Mutating a nanobody against an archaeal Roadblock/LAMTOR2 domain

The site on this archaeal Roadblock/LAMTOR2 domain-containing protein posed a problem in mixed chemistry. Hydrophobic side chains from helices, a strand and a loop lay beside serines, exposed backbone and charges of both signs. A nanobody had to cover the nonpolar surface while finding partners for the polar groups it buried. All structures and binding outcomes described here were computed, not measured.

Target: MSELSAVKSALDRIEAMEHVTDAALISRGGMFVMGSTPAEAHRETFSAMCAIILGAGQTVTADMRDRMERVKVMMGEKDLILMGAGPKYLVAVTSDSGVDEDKLDLEARDLTDRIESVL

Starting nanobody: QVQLQESGGGLVQPGGSLRLSCAASGLTDSIRFMGWFRQAPGKEREFVAMIGLGGDLTDYADSVKGRFTISRDNGKNTVYLQMDSLKPEDTAVYYCAAISGKYEDLSSAESVASWGQGTQVTVSS

Predicted structure:
């Protein structure tokens, strides 16, 4: 299995988690890389806006001299969770409120490790 | 309709270099990578390299790592394969590939939604 296939496999595990509906790998420049986005969203716009939201969170928390772990946007029926995946990428997850966030953090770290191995 | 046009093949001596190009049009949303496969006489097509259409992710077959570099031209959907330190075992027809993001093994020929016509690379003294 190629190294990028391992990255895809790690992302697929996140998408397959109970309570998760979508998981997307996005560049911090806002470009969609792979995975899934909500069916109601325009994929390219969703990807760009997720990168902007994460970047704003990064800026605020850095100004407060603290480390950002994730950004969570809570909506009526689902949540959008954004996490960094190394210096160049982020992962955007759509879920309901029942998602195991500790497991999500572990899976996001594994995904990050796979991405770093292809650099 | 996906169209892939390769160029840049030829005859080169061992240790030499070539640069392949592939211009793509008509890519669908399910195509997430572009890359190169190659086929030597009597062998199956094998993965060489691929690059993501969103971001900088690249992957290489072990046999070409450190010698080949894949890159792309922003905004034109043109992908390049810089081949350095060429060896006789690199002799093959090289095919540009539009790779679907939905298969488990992205480096498998099964992941390829569209192929180019191929360009011959011959490395011989």
């Amino acid at each position: 299995m190629s190294e990028l296939s391992a990255v895809k496999s790690a992302l697929d595990r996140i998408e397959a988690m109970e309570h998760v509906t979508d998981a997307a790998l996005i560049s911090r420049g806002g470009m969609f890389v792979m995975g899934s986005t909500p069916a109601e969203a325009h994929r390219e716009t969703f990807s760009a806006m997720c990168a902007i939201i994460l970047g704003a969170g990064q800026t605020v928390t850095a100004d407060m001299r603290d480390r950002m772990e994730r950004v969570k946007v809570m909506m009526g029926e689902k949540d959008l969770i954004l996490m960094g995946a190394g210096p160049k990428y982020l992962v955007a997850v759509t879920s309901d409120s029942g998602v195991d966030e500790d497991k999500l953090d572990l899976e996001a770290r594994d995904l990050t490790d796979r991405i770093e191995s292809v650099l | 309709q996906v169209q892939l046009q390769e160029s840049g093949g030829g005859l080169v001596q061992p240790g030499g270099s070539l640069r392949l190009s592939c211009a793509a049009s008509g890519l669908t949303d399910s195509i997430r990578f572009m890359g190169w496969f190659r086929q030597a006489p009597g062998k199956e097509r094998e993965f060489v390299a691929m690059i993501g259409l969103g971001g900088d992710l690249t992957d290489y077959a072990d046999s070409v790592k450190g010698r080949f570099t894949i890159s792309r031209d922003n905004g034109k959907n043109t992908v390049y394969l810089q081949m350095d330190s060429l060896k006789p075992e690199d002799t093959a027809v090289y095919y540009c590939a539009a790779i679907s993001g939905k298969y488990e093994d992205l480096s498998s020929a099964e992941s390829v939604a569209s192929w180019g016509q191929g360009t011959q690379v011959t490395v011989s003294s």

Numbering is sequential along each chain and follows no antibody scheme. In the starting model, binder F33, M50, L57 and L106 gathered around target L4, in the N-terminal helix. Binder D59 hydrogen-bonded to the start of that helix, while binder R32 bonded to the backbone of target loop residues F32 and V33. Salt bridges joined binder D29 to target R43 and binder K65 to target E3. Each trial mutated the nanobody and was compared with the reference, the best design up to that point.

Trial 1. T58V and D59N, both in CDR2, were predicted to destabilize the complex severely. No reliable pose emerged. Binder T58 had only grazed target L4 and V118, whereas D59 had hydrogen-bonded to target S2 and the backbone of E3 and L4. A carboxylate suits the free amide groups at the start of a helix, so losing it was a plausible cause, although the two mutations were not separated.

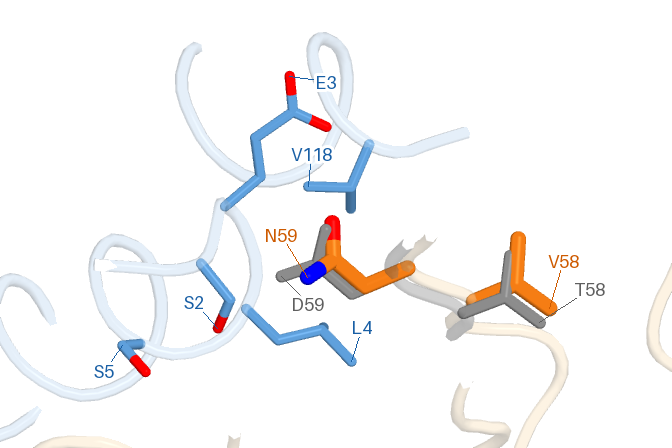
T58V and D59N near target S2, E3, L4 and V118, with old side chains in gray, new ones in orange and target residues in blue. In every panel, a dashed line is a polar contact in that particular model; some don't hold up in repeat predictions, and the text doesn't count them.

Trial 2. The CDR3 pair E104G and S107L underperformed badly in silico. Binder E104 had brushed target S5 and K8, and S107 had brushed target S2 and S5. The variant could not be placed with confidence. Glycine may have loosened the loop, or leucine crowded the helix, but such faint original contacts explained little.

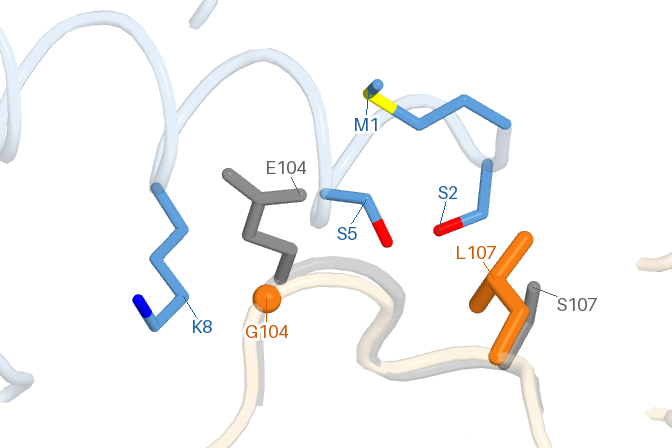
E104G and S107L, overlaid on the reference pose near target S2, S5 and K8.

Trial 3. With G55R and D56A in CDR2, the nanobody was expected to be a much weaker binder. Again the model settled on no dependable arrangement. Binder G55 had lain lightly against target S27, M31 and Y89, with D56 also skimming Y89. Adding a long cation and removing an anion near target K88 could have been unfavorable in both size and charge.

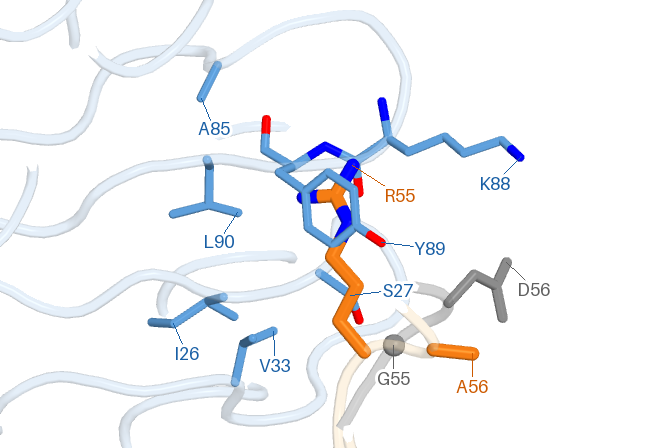
G55R and D56A, overlaid on the reference pose near target S27, K88 and Y89.

Trial 4. F33D, in CDR1, was predicted to be strongly deleterious. The binder's phenylalanine had rested on target L4 and M34, and without it no credible pose was found. Aspartate probably failed twice over, removing a nonpolar surface and placing a charge against side chains that could not compensate for its lost water.

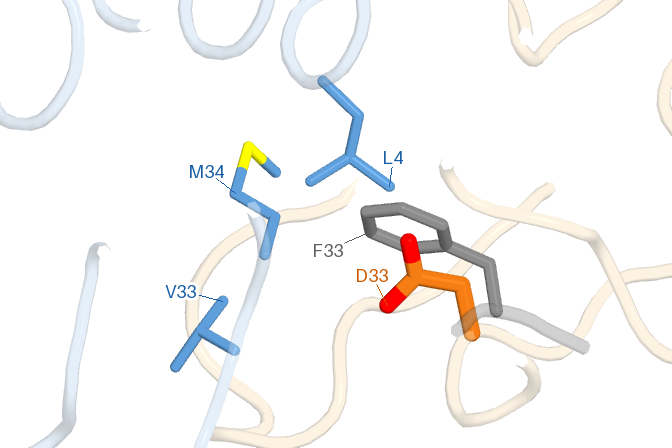
F33D beside target L4, V33 and M34.

Trial 5. Combining D29N in CDR1 with G55R in CDR2 was predicted to destabilize the complex greatly. The binding geometry was left uncertain. Asparagine could not reproduce the salt bridge from binder D29 to target R43, and arginine again replaced a glycine close to the target surface. Its recurrence from trial 3 cast suspicion on G55R, without isolating it.

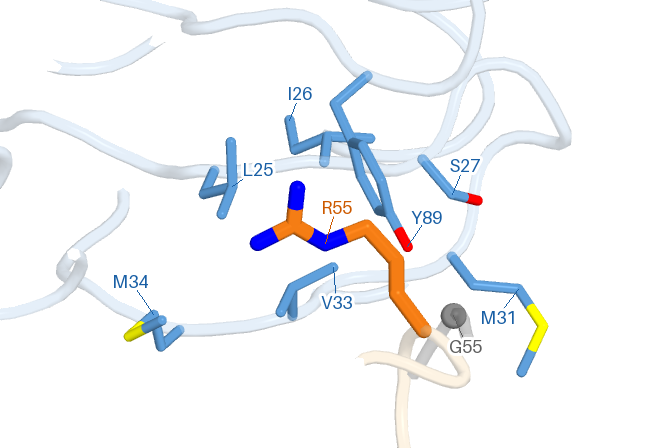
G55R, overlaid on the reference pose near target S27, M31 and Y89.

Trial 6. L57V, in CDR2, underperformed the reference in silico. Leucine had packed against target L4 and Y89, and valine kept both while adding target V33. Reaching another neighbor was evidently not enough. The shorter, beta-branched side chain perhaps filled this hydrophobic space less well.

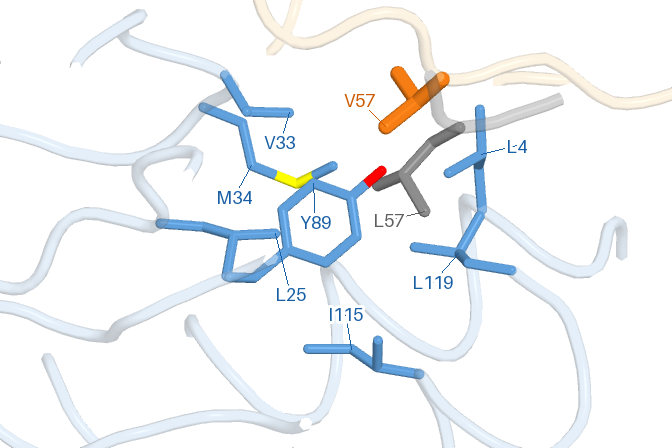
L57V among target L4, V33 and Y89.

Trial 7. S30D, in CDR1, was predicted to be beneficial and became the reference. Neither serine nor aspartate made a persistent contact with the target, so the contacts did not explain the gain. An effect on loop conformation or longer-range electrostatics was possible.

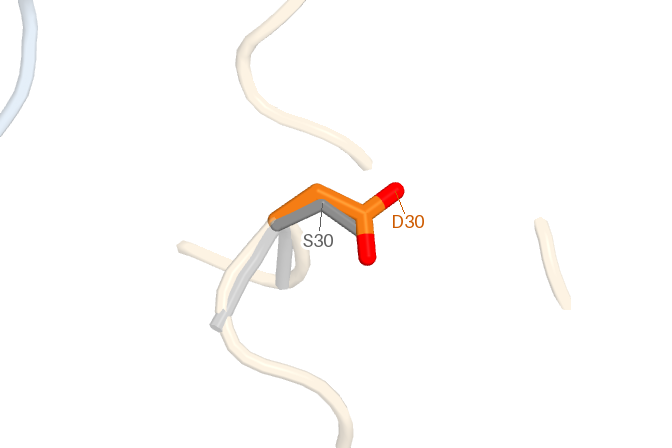
S30D, with no target residue close enough to be drawn.

Trial 8. T58K in CDR2 together with S107T in CDR3 was expected to give a weaker binder. K58 gained a backbone-to-backbone hydrogen bond with target V118 in the C-terminal helix, where threonine had made only passing contact. T107, like serine, just skimmed target S2 and S5, and binder D56 formed a salt bridge with target K88. These added polar contacts left the decline unexplained.

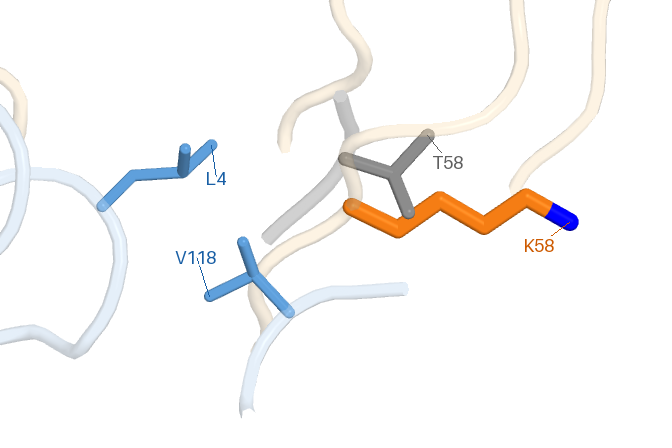
T58K near target L4 and V118.

Trial 9. G54A, in CDR2, was predicted to be neutral and was not kept. Glycine had been marginally in contact with the target loop from M31 to V33, and the new methyl group packed on M31 and V33. Binder D56 also gained a salt bridge to target K88 and a hydrogen bond to target Y89. There was apparently room for alanine, but no net reward.

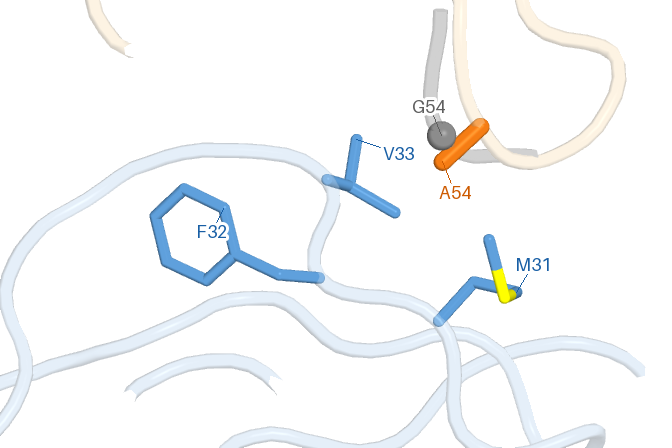
G54A against target M31, F32 and V33.

Trial 10. F33W, in CDR1, underperformed by a wide margin in silico. Tryptophan still packed on target L4 and M34, and binder L57 picked up target L119. However, the hydrogen bonds from the binder D29 backbone to target R43 and from binder R32 to the target V33 backbone were lost. The larger ring may have displaced CDR1. Taken with F33D, this suggested that the position needed both nonpolar character and the right size.

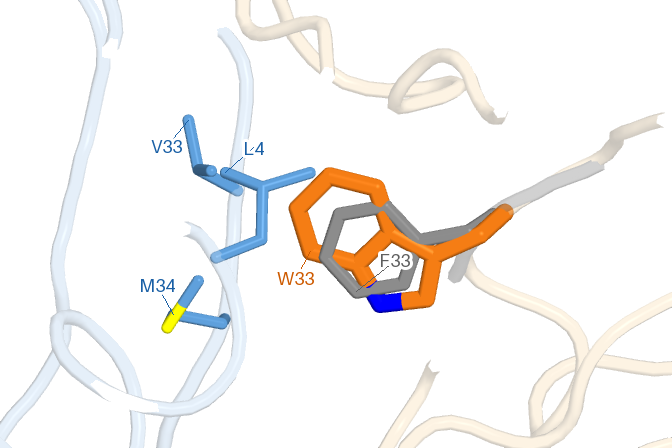
F33W beside target L4, V33 and M34.

Trial 11. G52A, in CDR2, was predicted to stabilize the complex and joined S30D in the reference. Glycine had made no lasting target contact, while alanine lightly touched target V33. The methyl group may have filled a small gap or restrained the loop, since the new contact alone was slight.

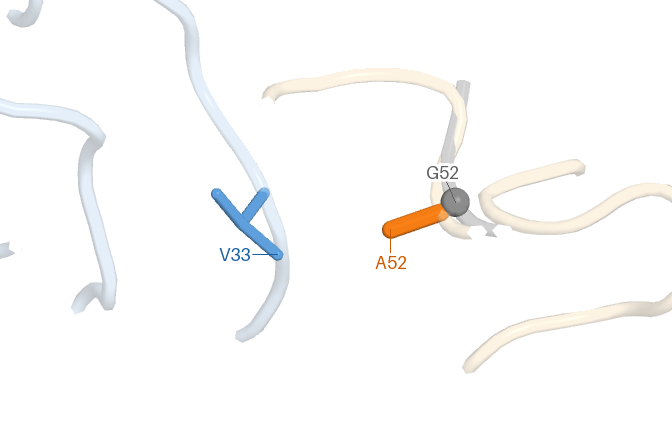
G52A near target V33.

Trial 12. D59L, in CDR2, was expected to make a far weaker binder. Leucine packed on target S2 and L4 but could not accept the hydrogen bonds from S2 and the E3 and L4 backbone. Binder D105 and L106 also lost contacts with target S5. New interactions from binder D56 to target K88 and from the E104 backbone to target S5 did not compensate. As trial 1 had hinted, capping the helix seemed to outweigh any repulsion between the aspartate and target E3.

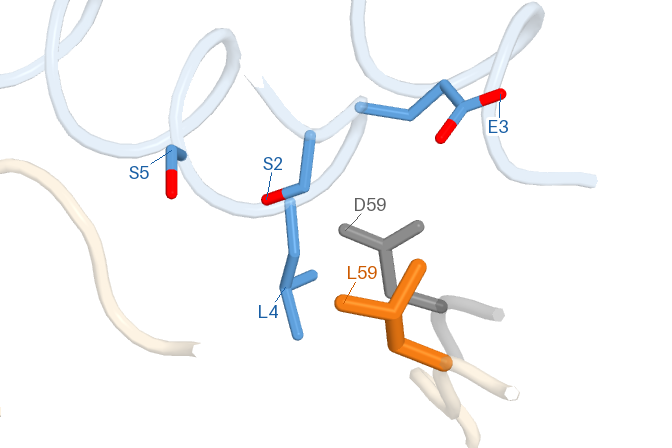
D59L at target S2, E3, L4 and S5.

Trial 13. On its own, S107T in CDR3 was predicted to be neutral, and the reference stood. Threonine kept the same glancing contact with target S2 and S5, although binder D105 lost its hydrogen bond to S5. A small hydroxyl-bearing side chain appeared sufficient here.

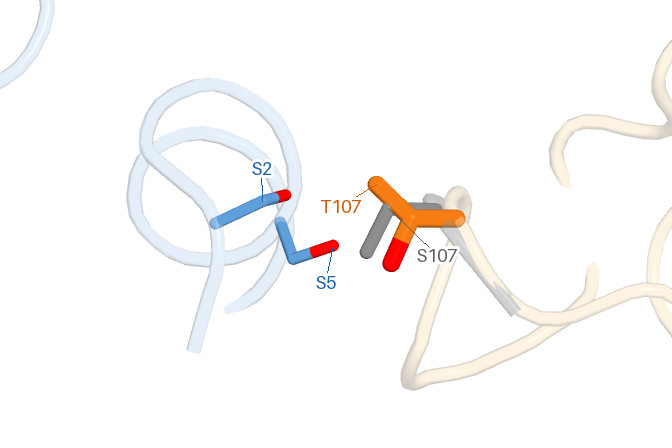
S107T near target S2 and S5.

Trial 14. S107Y, at the same position, was predicted to be highly deleterious. Tyrosine hydrogen-bonded to target S2 and packed on S2 and S5, and the bridge from binder D56 to target K88 appeared again. Meanwhile, binder D105 and L106 lost their hydrogen bonds to target S5, and binder K65 lost its salt bridge to target E3. The ring probably made its own contacts by pushing its neighbors off the helix, a size effect that would also fit the leucine in trial 2.

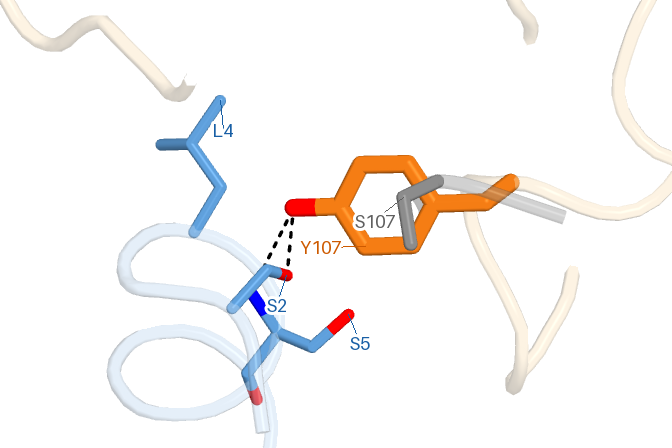
S107Y beside target S2, L4 and S5.

Trial 15. L106I, in CDR3, was predicted to destabilize the complex. Both isomers packed on target L4, S5 and K8 and made a backbone hydrogen bond to S5, so the contacts did not distinguish them. As at position 57, branching next to the backbone may have given a poorer fit than leucine.

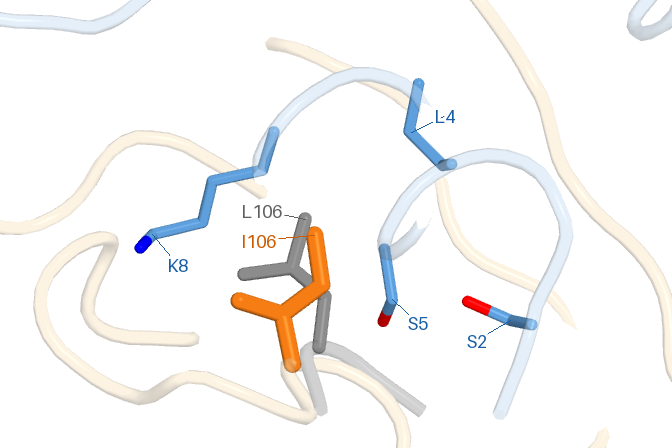
L106I against target L4, S5 and K8.

Trial 16. T58K in CDR2 paired with G101T in CDR3 outperformed the reference in silico, and both were carried forward. K58 only grazed target L4 and V118, as threonine had. Where G101 had scarcely reached target K8, T101 made a backbone hydrogen bond to it and packed on K8 and M34. Binder Y103 gained a backbone hydrogen bond to target K8 too, while binder R32 packed on target M34 and D105 on target M1. Binder D29 lost its packing and salt bridge with target R43, and D59 its packing on target S2. The new contacts pointed toward G101T as the likelier contributor, but neither mutation was tested alone.

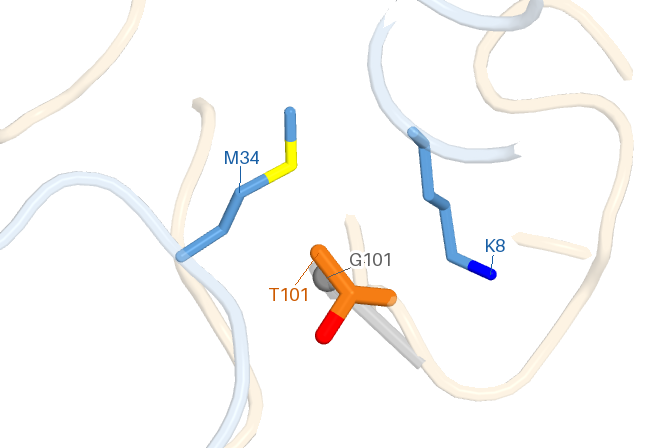
G101T beside target K8 and M34.

Trial 17. A52L and G55M, both in CDR2, were expected to produce a much weaker binder. L52 packed on target M31 and V33, and M55 on target S27, M31 and Y89, where the smaller residues had made only light contact. Binder L57 also reached target V118. In CDR1, however, R32 lost its hold on target V33 and M34, while D29 lost its backbone hydrogen bond to target R43 and came near the like-charged target E44. The added bulk plausibly shifted the nanobody, though the blame could not be divided between the mutations.

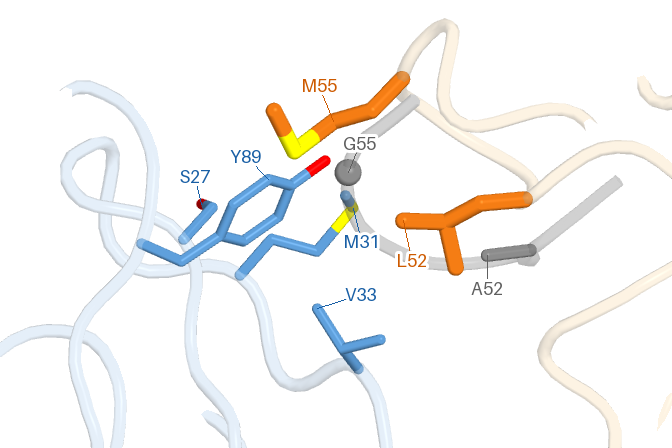
A52L and G55M against target S27, M31, V33 and Y89.

The best design overall was that of trial 16, carrying S30D, G52A, T58K and G101T. It had a confidently modelled interface and was expected to be a much stronger binder than the starting nanobody.

Final nanobody: QVQLQESGGGLVQPGGSLRLSCAASGLTDDIRFMGWFRQAPGKEREFVAMIALGGDLKDYADSVKGRFTISRDNGKNTVYLQMDSLKPEDTAVYYCAAISTKYEDLSSAESVASWGQGTQVTVSS

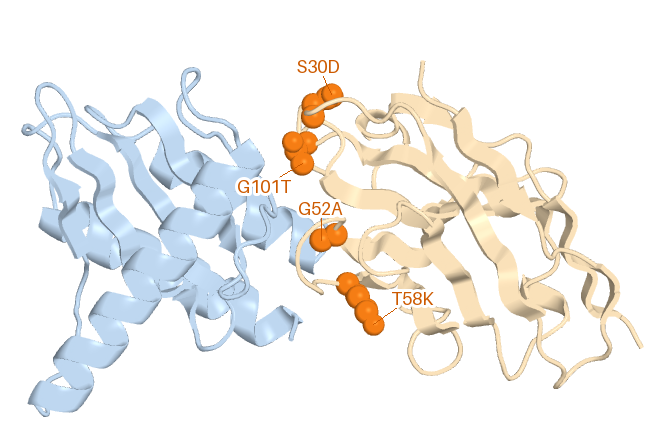
The final complex, with the target in pale blue, the binder in pale orange and side chains that differ from the start as orange spheres.

For this target, the predictions favored a closely fitted hydrophobic cluster around target L4, with phenylalanine at binder position 33 and leucines at 57 and 106, alongside the unmutated M50. Around that cluster, they favored aspartate at binder position 59 to cap the target's N-terminal helix, and designs that kept binder R32 bonded to the backbone of target F32 and V33. The best model also had threonine at binder position 101, against target K8 and M34, and an aspartate at 30 whose benefit remained unexplained.

Elsewhere on the binder, the predictions favored small side chains: alanine at 52, glycine or alanine at 54, and serine or threonine at 107. Glycine looked safest at 55, although it was only ever replaced alongside another mutation. The changes to avoid were charge or extra bulk at 33, beta-branched replacements for the leucines, loss of the carboxylate at 59, and large residues at the close-fitting margins. Extra contacts were a poor guide in themselves, as the salt bridge from binder D56 to target K88 appeared in designs predicted to be stronger, unchanged and weaker.